A single tyrosine stands out in the site considered here, the only aromatic residue on a stretch of strands and loops otherwise made up of aliphatic and polar side chains. It belongs to the target, an SsgA family regulator of sporulation and cell division from Streptomyces, and the binder is a nanobody of 112 residues. All structures and all statements about binding come from computation, and none from experiment.

Target sequence: MRRKVRTVILTAQDPVAVESILEYSRHDPLVVTFVLCLPGSGNDRRWALARDLLAEGLRSAAGLSDVQVCSVAPEQVLIELSNRSGYVALALHSADVRAFLDQCDLMVPDGREIVRQSLDDFLATLLP

Starting nanobody: EVQLVESGGGLVQAGGSLRLSCVASGITLSKGMHAWYRQPPGNERDWVATIVFNWILYADSVKGRFTVSRDNAKNTLYLQMNSLEPEDTATYYCWDPRNHIWGQGTLVTVSS

Backbone model:
């Protein structure tokens, strides 16, 4: 599953609006992939984070050493990326992240089970 | 040791001004995201403002009245509060998400 999300990159320069992608697969049910699409470069940056990290950050704040997710406004969530190469903050709409997580919950409830595909799961992927 | 220490709270009459300070140690405030929150008496902690690099976000309830600034030489974050109203009465906290650190808070009381 893939969801396009409007993203604002915050750096020491002026903020830059881009389109990013949240990806989720039932084959890796504890992980969400964030794809940062930089205009004009053709280089997508892909980055994995725990599904629970994103969910917890939407409610308040959650993080690991390189990655922090926190709600800083009623309608916004920030993702901080930090490593030896630099620091960047990304702003997303809380509604987009919440809708994505709701879709993840429909595919794999709670993100804790490796569930054999059943007829119900198959029908869920085909029916709206 | 990472610490955030708020100061500058007190009693002020409606329409007045106060400037809060948050002095940081063990971290550099010019790097990363930092925020002001407030907790009105008997209520949940509310977001006030966030600063990251040169970008500042404000809650709608404080836009135009509150201003965030940072003094990198003093490693200090400021909250200038103007046109204060009784509903601004709260304990104000400085927040560092990266280290999961809150300050001890500084009480602001706005009397009518």
């Amino acid at each position: 599953m893939r969801r396009k999300v409007r993203t604002v990159i915050l750096t020491a320069q002026d903020p830059v609006a881009v389109e990013s992608i949240l990806e989720y697969s039932r084959h890796d049910p504890l992980v969400v992939t964030f794809v940062l699409c930089l205009p004009g470069s053709g280089n997508d940056r892909r980055w994995a984070l725990a599904r629970d990290l994103l969910a917890e950050g939407l409610r308040s704040a959650a993080g690991l050493s390189d990655v922090q997710v926190c709600s800083v406004a009623p309608e916004q969530v920030l993702i901080e990326l930090s490593n030896r190469s630099g620091y960047v903050a990304l702003a997303l709409h809380s509604a987009d992240v919440r809708a994505f997580l709701d879709q993840c919950d429909l595919m794999v409830p709670d993100g804790r089970e490796i569930v054999r595909q059943s007829l119900d799961d198959f029908l869920a992927t085909l029916l709206p | 040791e990472v610490q955030l220490v708020e100061s500058g709270g007190g009693l002020v009459q409606a329409g007045g001004s106060l400037r809060l300070s948050c002095v940081a140690s063990g971290i550099t405030l010019s790097k990363g995201m930092h925020a002001w929150y407030r907790q009105p008496p008997g209520n949940e902690r509310d977001w006030v403002a966030t600063i990251v690099f040169n970008w500042i976000l404000y809650a709608d309830s404080v836009k135009g009245r509150f201003t965030v600034s940072r003094d990198n030489a003093k490693n200090t974050l400021y909250l200038q509060m103007n046109s204060l109203e009784p509903e601004d009465t709260a304990t104000y906290y400085c927040w560092d998400p990266r280290n999961h650190i809150w300050g001890q808070g500084t009480l602001v009381t706005v009397s009518s």

Residues are numbered sequentially along each chain, without an antibody numbering scheme. In the starting model, the nanobody's Met33, in CDR1, lies against the target's Cys70, Val72, Leu78 and Glu80. From CDR2, Val52, Phe53 and Trp55 gather around the target's Leu10, with the first two also reaching the tyrosine, Tyr87. Framework Trp47, CDR2's Thr50 and CDR3's Pro97 meet the target strand bearing Cys70 and Val72, while Arg98 of CDR3 forms a salt bridge with the target's Glu80. Each mutant is built on the running best and compared with it.

## Mutant 1: position 32

Changing glycine 32 to arginine, in CDR1, is predicted to improve binding. The glycine only grazes the target's Glu80 and Tyr87, whereas the arginine lies against Tyr87 and hydrogen-bonds to the target's Ser82. A long side chain probably helps by covering an aromatic ring that glycine cannot. Elsewhere, the binder's Thr50 gains a hydrogen bond to the backbone of target Val72, and Arg98 gives up its salt bridge while gaining contact with target Gln68. This mutant becomes the running best.

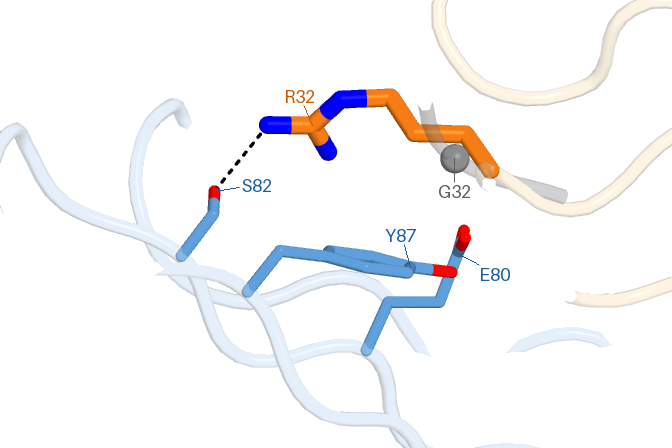
Glycine 32 to arginine beside the target's Glu80, Ser82 and Tyr87, with the old side chain in gray, the new one in orange and target residues in blue. In every panel, a dashed line is a polar contact in that particular model; the text counts only contacts that most of the models share.

## Mutant 2: position 100

Mutating histidine 100 to arginine, in CDR3, leaves the ranking about the same. The histidine makes only glancing contact with the target's Ala61, and the longer arginine reaches Ala62. A small contact with an alanine at the rim of the site seems to add little, and the mutation is not kept.

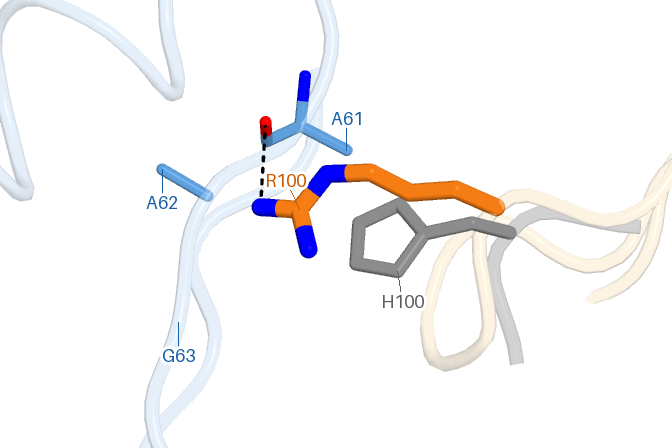
Histidine 100 to arginine near the target's Ala61, Ala62 and Gly63.

## Mutant 3: positions 55 and 100

The combination of tryptophan 55 to threonine, in CDR2, and histidine 100 to arginine underperforms in silico. The tryptophan spans the target's Leu10 and Ala91, but threonine retains only Leu10, and the binder's Leu57 loses contact with target Gln76. Arg100 now hydrogen-bonds to the backbone of target Ala61. Since the arginine alone makes little difference, the loss of the broad indole ring is the likelier cause. Neither mutation is carried forward.

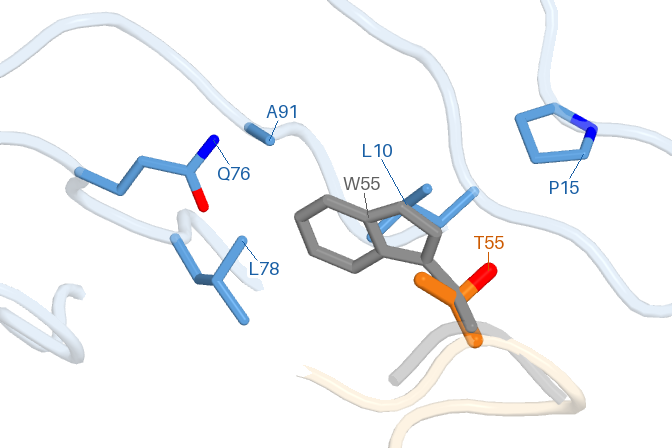
Tryptophan 55 to threonine among the target's Leu10, Pro15, Gln76, Leu78 and Ala91.

## Mutant 4: position 53

With phenylalanine 53 to isoleucine, also in CDR2, the design ranks worse. The phenyl ring touches the target's Leu10, Thr11, Ala12 and Tyr87, and the shorter, branched isoleucine misses Leu10. Although the binder's Asn54 gains a hydrogen bond to the backbone of Ala12, Met33 and Trp47 lose interactions around the target's Val72 and Pro74. Hydrophobicity alone appears insufficient here, and the reach of a flat ring may help seat the whole nanobody. Phe53 stays.

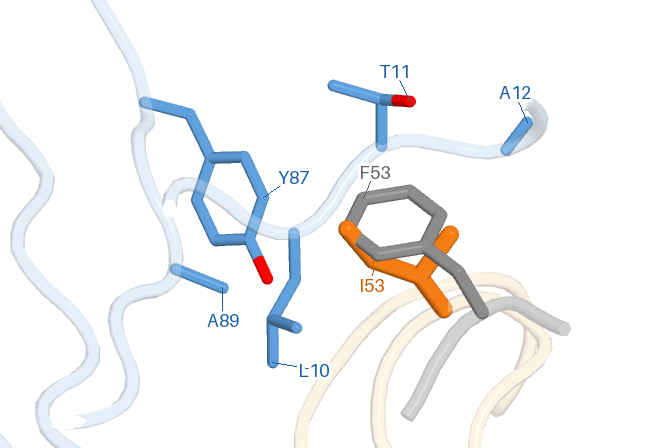
Phenylalanine 53 to isoleucine with the target's Leu10, Thr11, Ala12, Tyr87 and Ala89.

## Mutant 5: positions 53 and 97

Pairing phenylalanine 53 to isoleucine with proline 97 to tyrosine, in CDR3, is predicted to impair binding. Ile53 this time loses both Leu10 and Ala12 of the target. The tyrosine rests on target Val72, where the proline meets Cys70, and the binder's Arg98 leaves target Gln68. The isoleucine is unfavorable by itself, so this result says little about the tyrosine beyond its failure to compensate. The running best is unchanged.

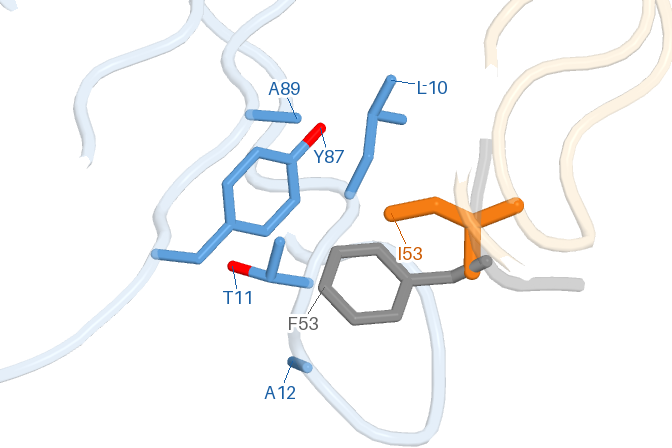
Phenylalanine 53 to isoleucine, shown against the target's Leu10, Thr11, Ala12, Tyr87 and Ala89.

## Mutant 6: position 55

On its own, tryptophan 55 to threonine ranks worse. The indole's contacts with the target's Leu10 and Ala91 give way to a faint brush with Leu10 and Pro15. The binder's Met33 and Thr50 also disengage from target Val72, although Trp95 picks up target Cys70. With the mutation isolated, the natural inference is that a small polar side chain leaves this nonpolar patch poorly covered. The tryptophan is retained.

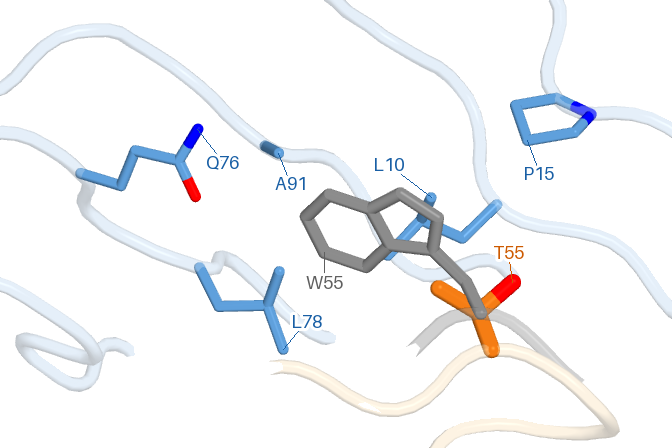
Tryptophan 55 to threonine near the target's Leu10, Pro15, Gln76, Leu78 and Ala91.

## Mutant 7: position 33

The CDR1 mutation methionine 33 to proline outperforms the running best in silico. Proline keeps the methionine's contacts with the target's Val72 and Leu78, but the backbone hydrogen bonds to Glu80 and Tyr87 disappear. The binder's Arg32 also leaves Tyr87, and Trp47 loses its bond to the Val72 backbone. In return, Trp55 reaches target Pro15 and Arg98 hydrogen-bonds to target Gln68.

These exchanges do not clearly explain the gain. Proline restricts the backbone and may hold CDR1 in a suitable shape while still offering a nonpolar surface. The mutant becomes the running best.

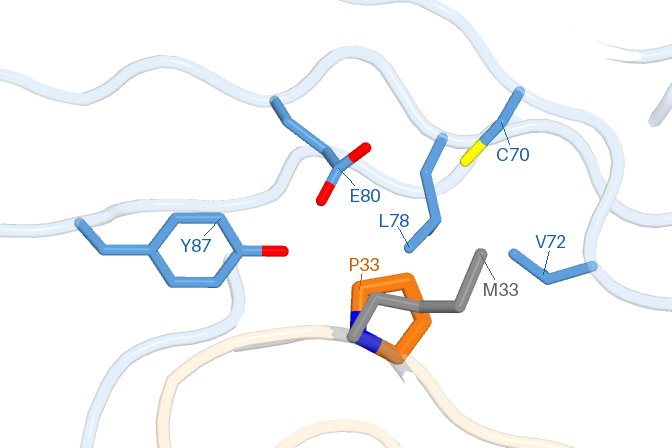
Methionine 33 to proline beside the target's Cys70, Val72, Leu78, Glu80 and Tyr87.

## Mutant 8: positions 97 and 100

Together, proline 97 to phenylalanine and histidine 100 to arginine rank better. In the running best, Pro97 only skims the target's Ala61 and the strand from Cys70 to Val72, while the new phenyl ring settles on Val72. Arg100 is more detached than the histidine, which lies against target Ser60 and Ala61. The binder's Arg32 returns to Tyr87 and Trp47 regains its bond to the Val72 backbone, as Pro33 leaves Val72 and Arg98 leaves Gln68.

Firmer nonpolar contact at position 97 is a plausible contributor, given that the arginine is neutral in an earlier background. Phenylalanine is not tested alone, however, so the gain belongs to the pair, and both mutations are carried forward.

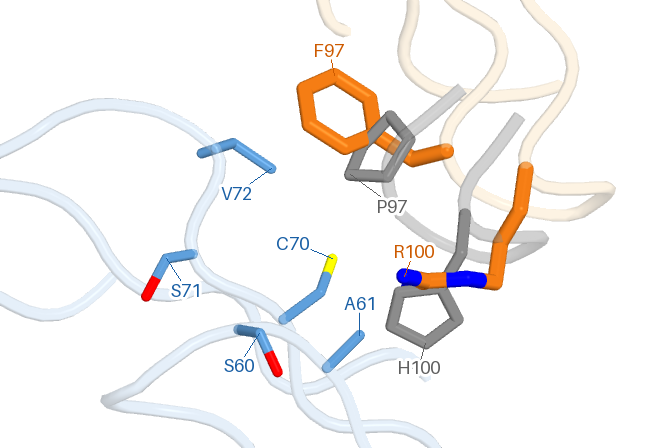
Proline 97 to phenylalanine and histidine 100 to arginine with the target's Ser60, Ala61, Cys70, Ser71 and Val72.

## Mutant 9: positions 31 and 97

Lysine 31 to methionine, in CDR1, combined with phenylalanine 97 to valine produces no appreciable change in rank. Both lysine and methionine remain at the fringe of the target's Tyr87. Val97 contacts target Cys70 instead of Val72, which the binder's Pro33 covers again, and Trp55 loses target Gln76. Position 97 thus seems able to use a smaller nonpolar side chain, unless the two mutations offset each other. Neither is adopted.

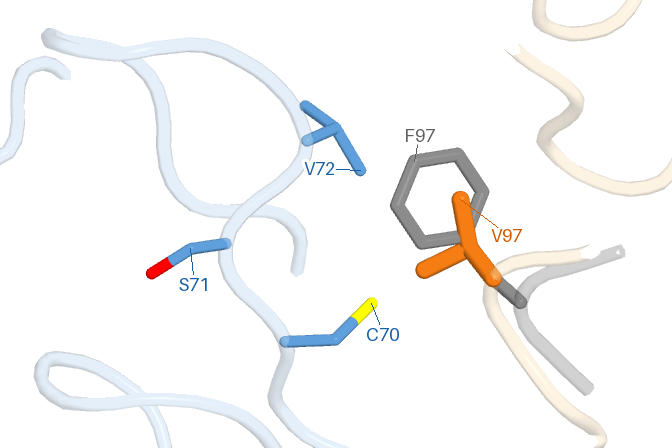
Phenylalanine 97 to valine along the target's Cys70, Ser71 and Val72.

## Mutant 10: position 57

Leucine 57 to phenylalanine, in CDR2, ranks far worse. The ring preserves the leucine's contact with the target's Gln76 and adds Ala73, but the binder's Trp55 loses both Gln76 and Ala91. The bulkier residue probably crowds the tryptophan out of place, so that a local gain costs more valuable contacts nearby. Leu57 stays.

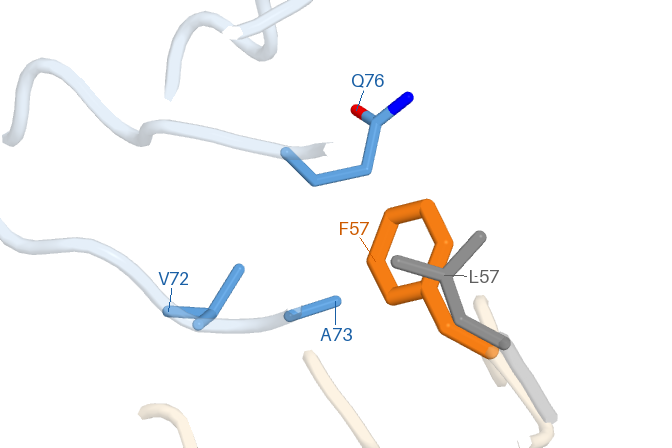
Leucine 57 to phenylalanine next to the target's Val72, Ala73 and Gln76.

## Mutant 11: positions 33 and 55

A mutant carrying proline 33 to valine and tryptophan 55 to phenylalanine underperforms by a wide margin in silico. Val33 keeps the target's Leu78 and adds Glu80. The tryptophan, however, spans the target's Leu10, Pro15, Gln76 and Ala91, and phenylalanine holds only Leu10. The binder's Val52 also loses Leu78, and new hydrogen bonds from Arg98 and Arg100 to target Gln68 and Gly63 do not compensate. Either the smaller ring or the loss of proline's rigidity could be responsible, and both mutations are discarded.

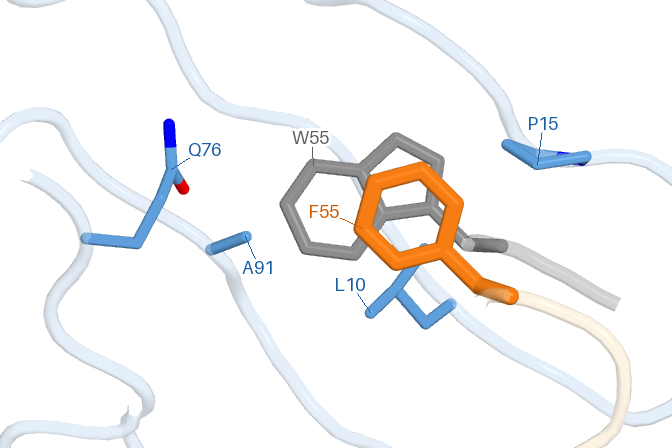
Tryptophan 55 to phenylalanine among the target's Leu10, Pro15, Gln76 and Ala91.

## Mutant 12: positions 53 and 55

Phenylalanine 53 to asparagine together with tryptophan 55 to phenylalanine is predicted to impair binding severely. Asn53 hydrogen-bonds to the backbone of target Thr11 but gives up all the packing of the original ring, including that with Leu10 and Tyr87. Phe55 reaches the target's Leu10 and Pro15 and falls short of Gln76 and Ala91. The binder's Arg98 gains interactions with target Ser65 and Gln68. The mutations cannot be separated, but the added polar bonds appear a poor substitute for buried nonpolar surface. The running best stands.

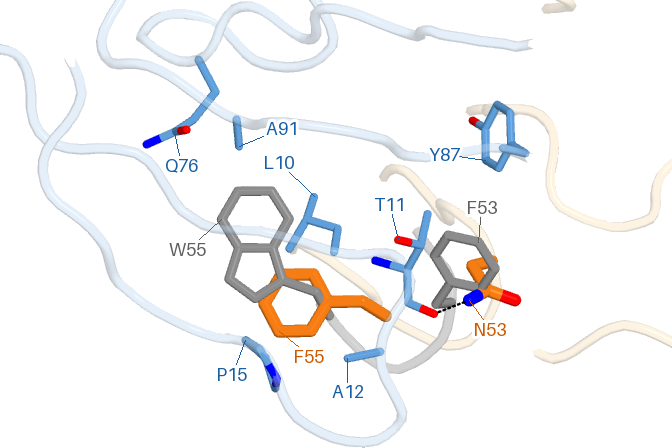
Phenylalanine 53 to asparagine and tryptophan 55 to phenylalanine with the target's Leu10, Thr11, Ala12, Pro15, Gln76, Tyr87 and Ala91.

## Mutant 13: positions 32 and 52

With arginine 32 to proline and valine 52 to serine, the design ranks far worse. In the running best, Arg32 covers the target's Tyr87 and Val52 lies against its Leu10 and Leu78. The mutant cannot be placed reliably on the target, so its contacts are unknown. A second consecutive proline could distort CDR1, and serine would bring a hydroxyl between two leucines, but both explanations are conjectural. Neither mutation is kept.

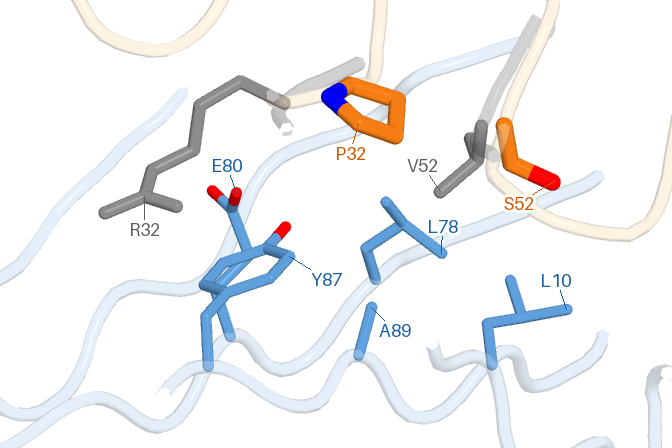
Valine 52 to serine and arginine 32 to proline, superimposed on the earlier design's pose, with the target's Leu10, Leu78, Glu80, Tyr87 and Ala89.

## Mutant 14: position 55

Introduced into the current running best, tryptophan 55 to threonine underperforms in silico. The indole's reach across the target's Leu10, Pro15, Gln76 and Ala91 shrinks to marginal contact with the first two, and the return of the binder's Pro33 to target Val72 does not make up for it. The changes in CDR1 and CDR3 evidently leave the preference for a large side chain intact, and Trp55 remains.

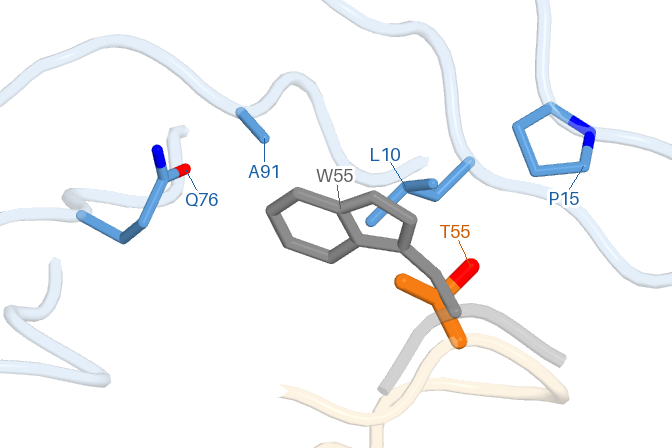
Tryptophan 55 to threonine beside the target's Leu10, Pro15, Gln76 and Ala91.

## Mutant 15: position 57

A large drop in predicted binding follows leucine 57 to glycine. The leucine's contact with the target's Gln76 vanishes with nothing stable in its place, and the binder's Trp55 loses target Pro15 and Ala91. Both enlarging and removing this side chain therefore disturb the tryptophan, which suggests that leucine is the right size to brace it. Glycine may also loosen the backbone. The mutation is dropped.

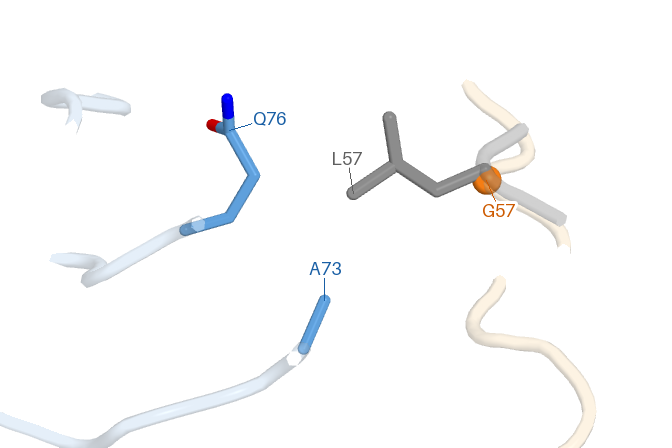
Leucine 57 to glycine near the target's Ala73 and Gln76.

## Mutant 16: position 32

Arginine 32 to tyrosine ranks about level with the running best. Either side chain lies against the target's Tyr87, and with tyrosine present the binder's Arg98 recovers its salt bridge to target Glu80. Covering the ring thus seems to matter more than a positive charge at position 32, although the restored bridge could mask a small loss. The arginine is retained.

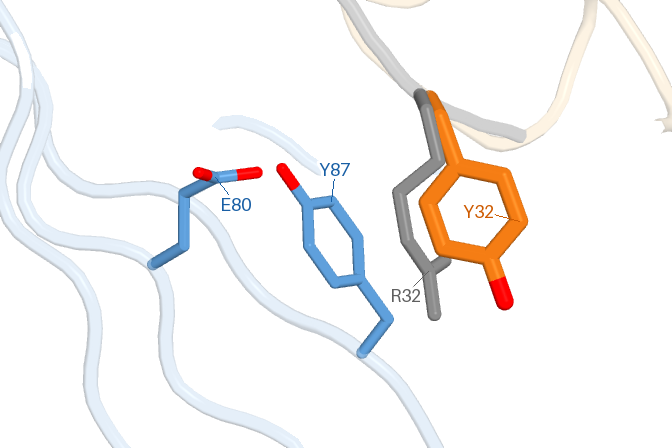
Arginine 32 to tyrosine with the target's Glu80 and Tyr87.

## The resulting design and its target

The best design overall is mutant 8, which carries glycine 32 to arginine, methionine 33 to proline, proline 97 to phenylalanine and histidine 100 to arginine. It ranks far better than the starting nanobody, and its interface is predicted with confidence.

Final sequence: EVQLVESGGGLVQAGGSLRLSCVASGITLSKRPHAWYRQPPGNERDWVATIVFNWILYADSVKGRFTVSRDNAKNTLYLQMNSLEPEDTATYYCWDFRNRIWGQGTLVTVSS

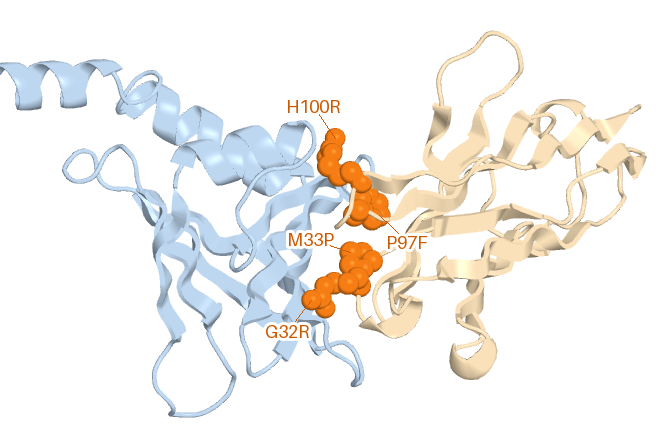
The final complex, with the target in pale blue, the nanobody in pale orange and the side chains that differ from the start as orange spheres.

The predictions favor a largely nonpolar interface built on CDR2. Binder position 55 is best served by tryptophan, which stretches from the target's Leu10 and Pro15 to Gln76 and Ala91, with a medium-sized leucine at 57 apparently supporting it. Position 53 favors a phenyl ring linking the target's Leu10, Thr11 and Ala12 with Tyr87. Val52 lies against the target's Leu10 and Leu78, though its role is not tested in isolation.

Around this core, the models favor a large side chain, arginine or tyrosine, at position 32 to cover the target's Tyr87, and proline at 33 against its Leu78. Trp47 and Thr50, never mutated here, hydrogen-bond to the backbone of target Val72. Position 97 appears to accept either phenylalanine or valine against that strand, while positions 31 and 100 are peripheral and show no clear preference.

The predictions argue against shrinking the aromatic residues at 53 and 55, against making residue 57 much larger or smaller, and against combining proline at 32 with serine at 52. They also give little reason to pursue extra hydrogen bonds at the rim at the expense of the nonpolar cover over the target's Leu10 and its neighbors.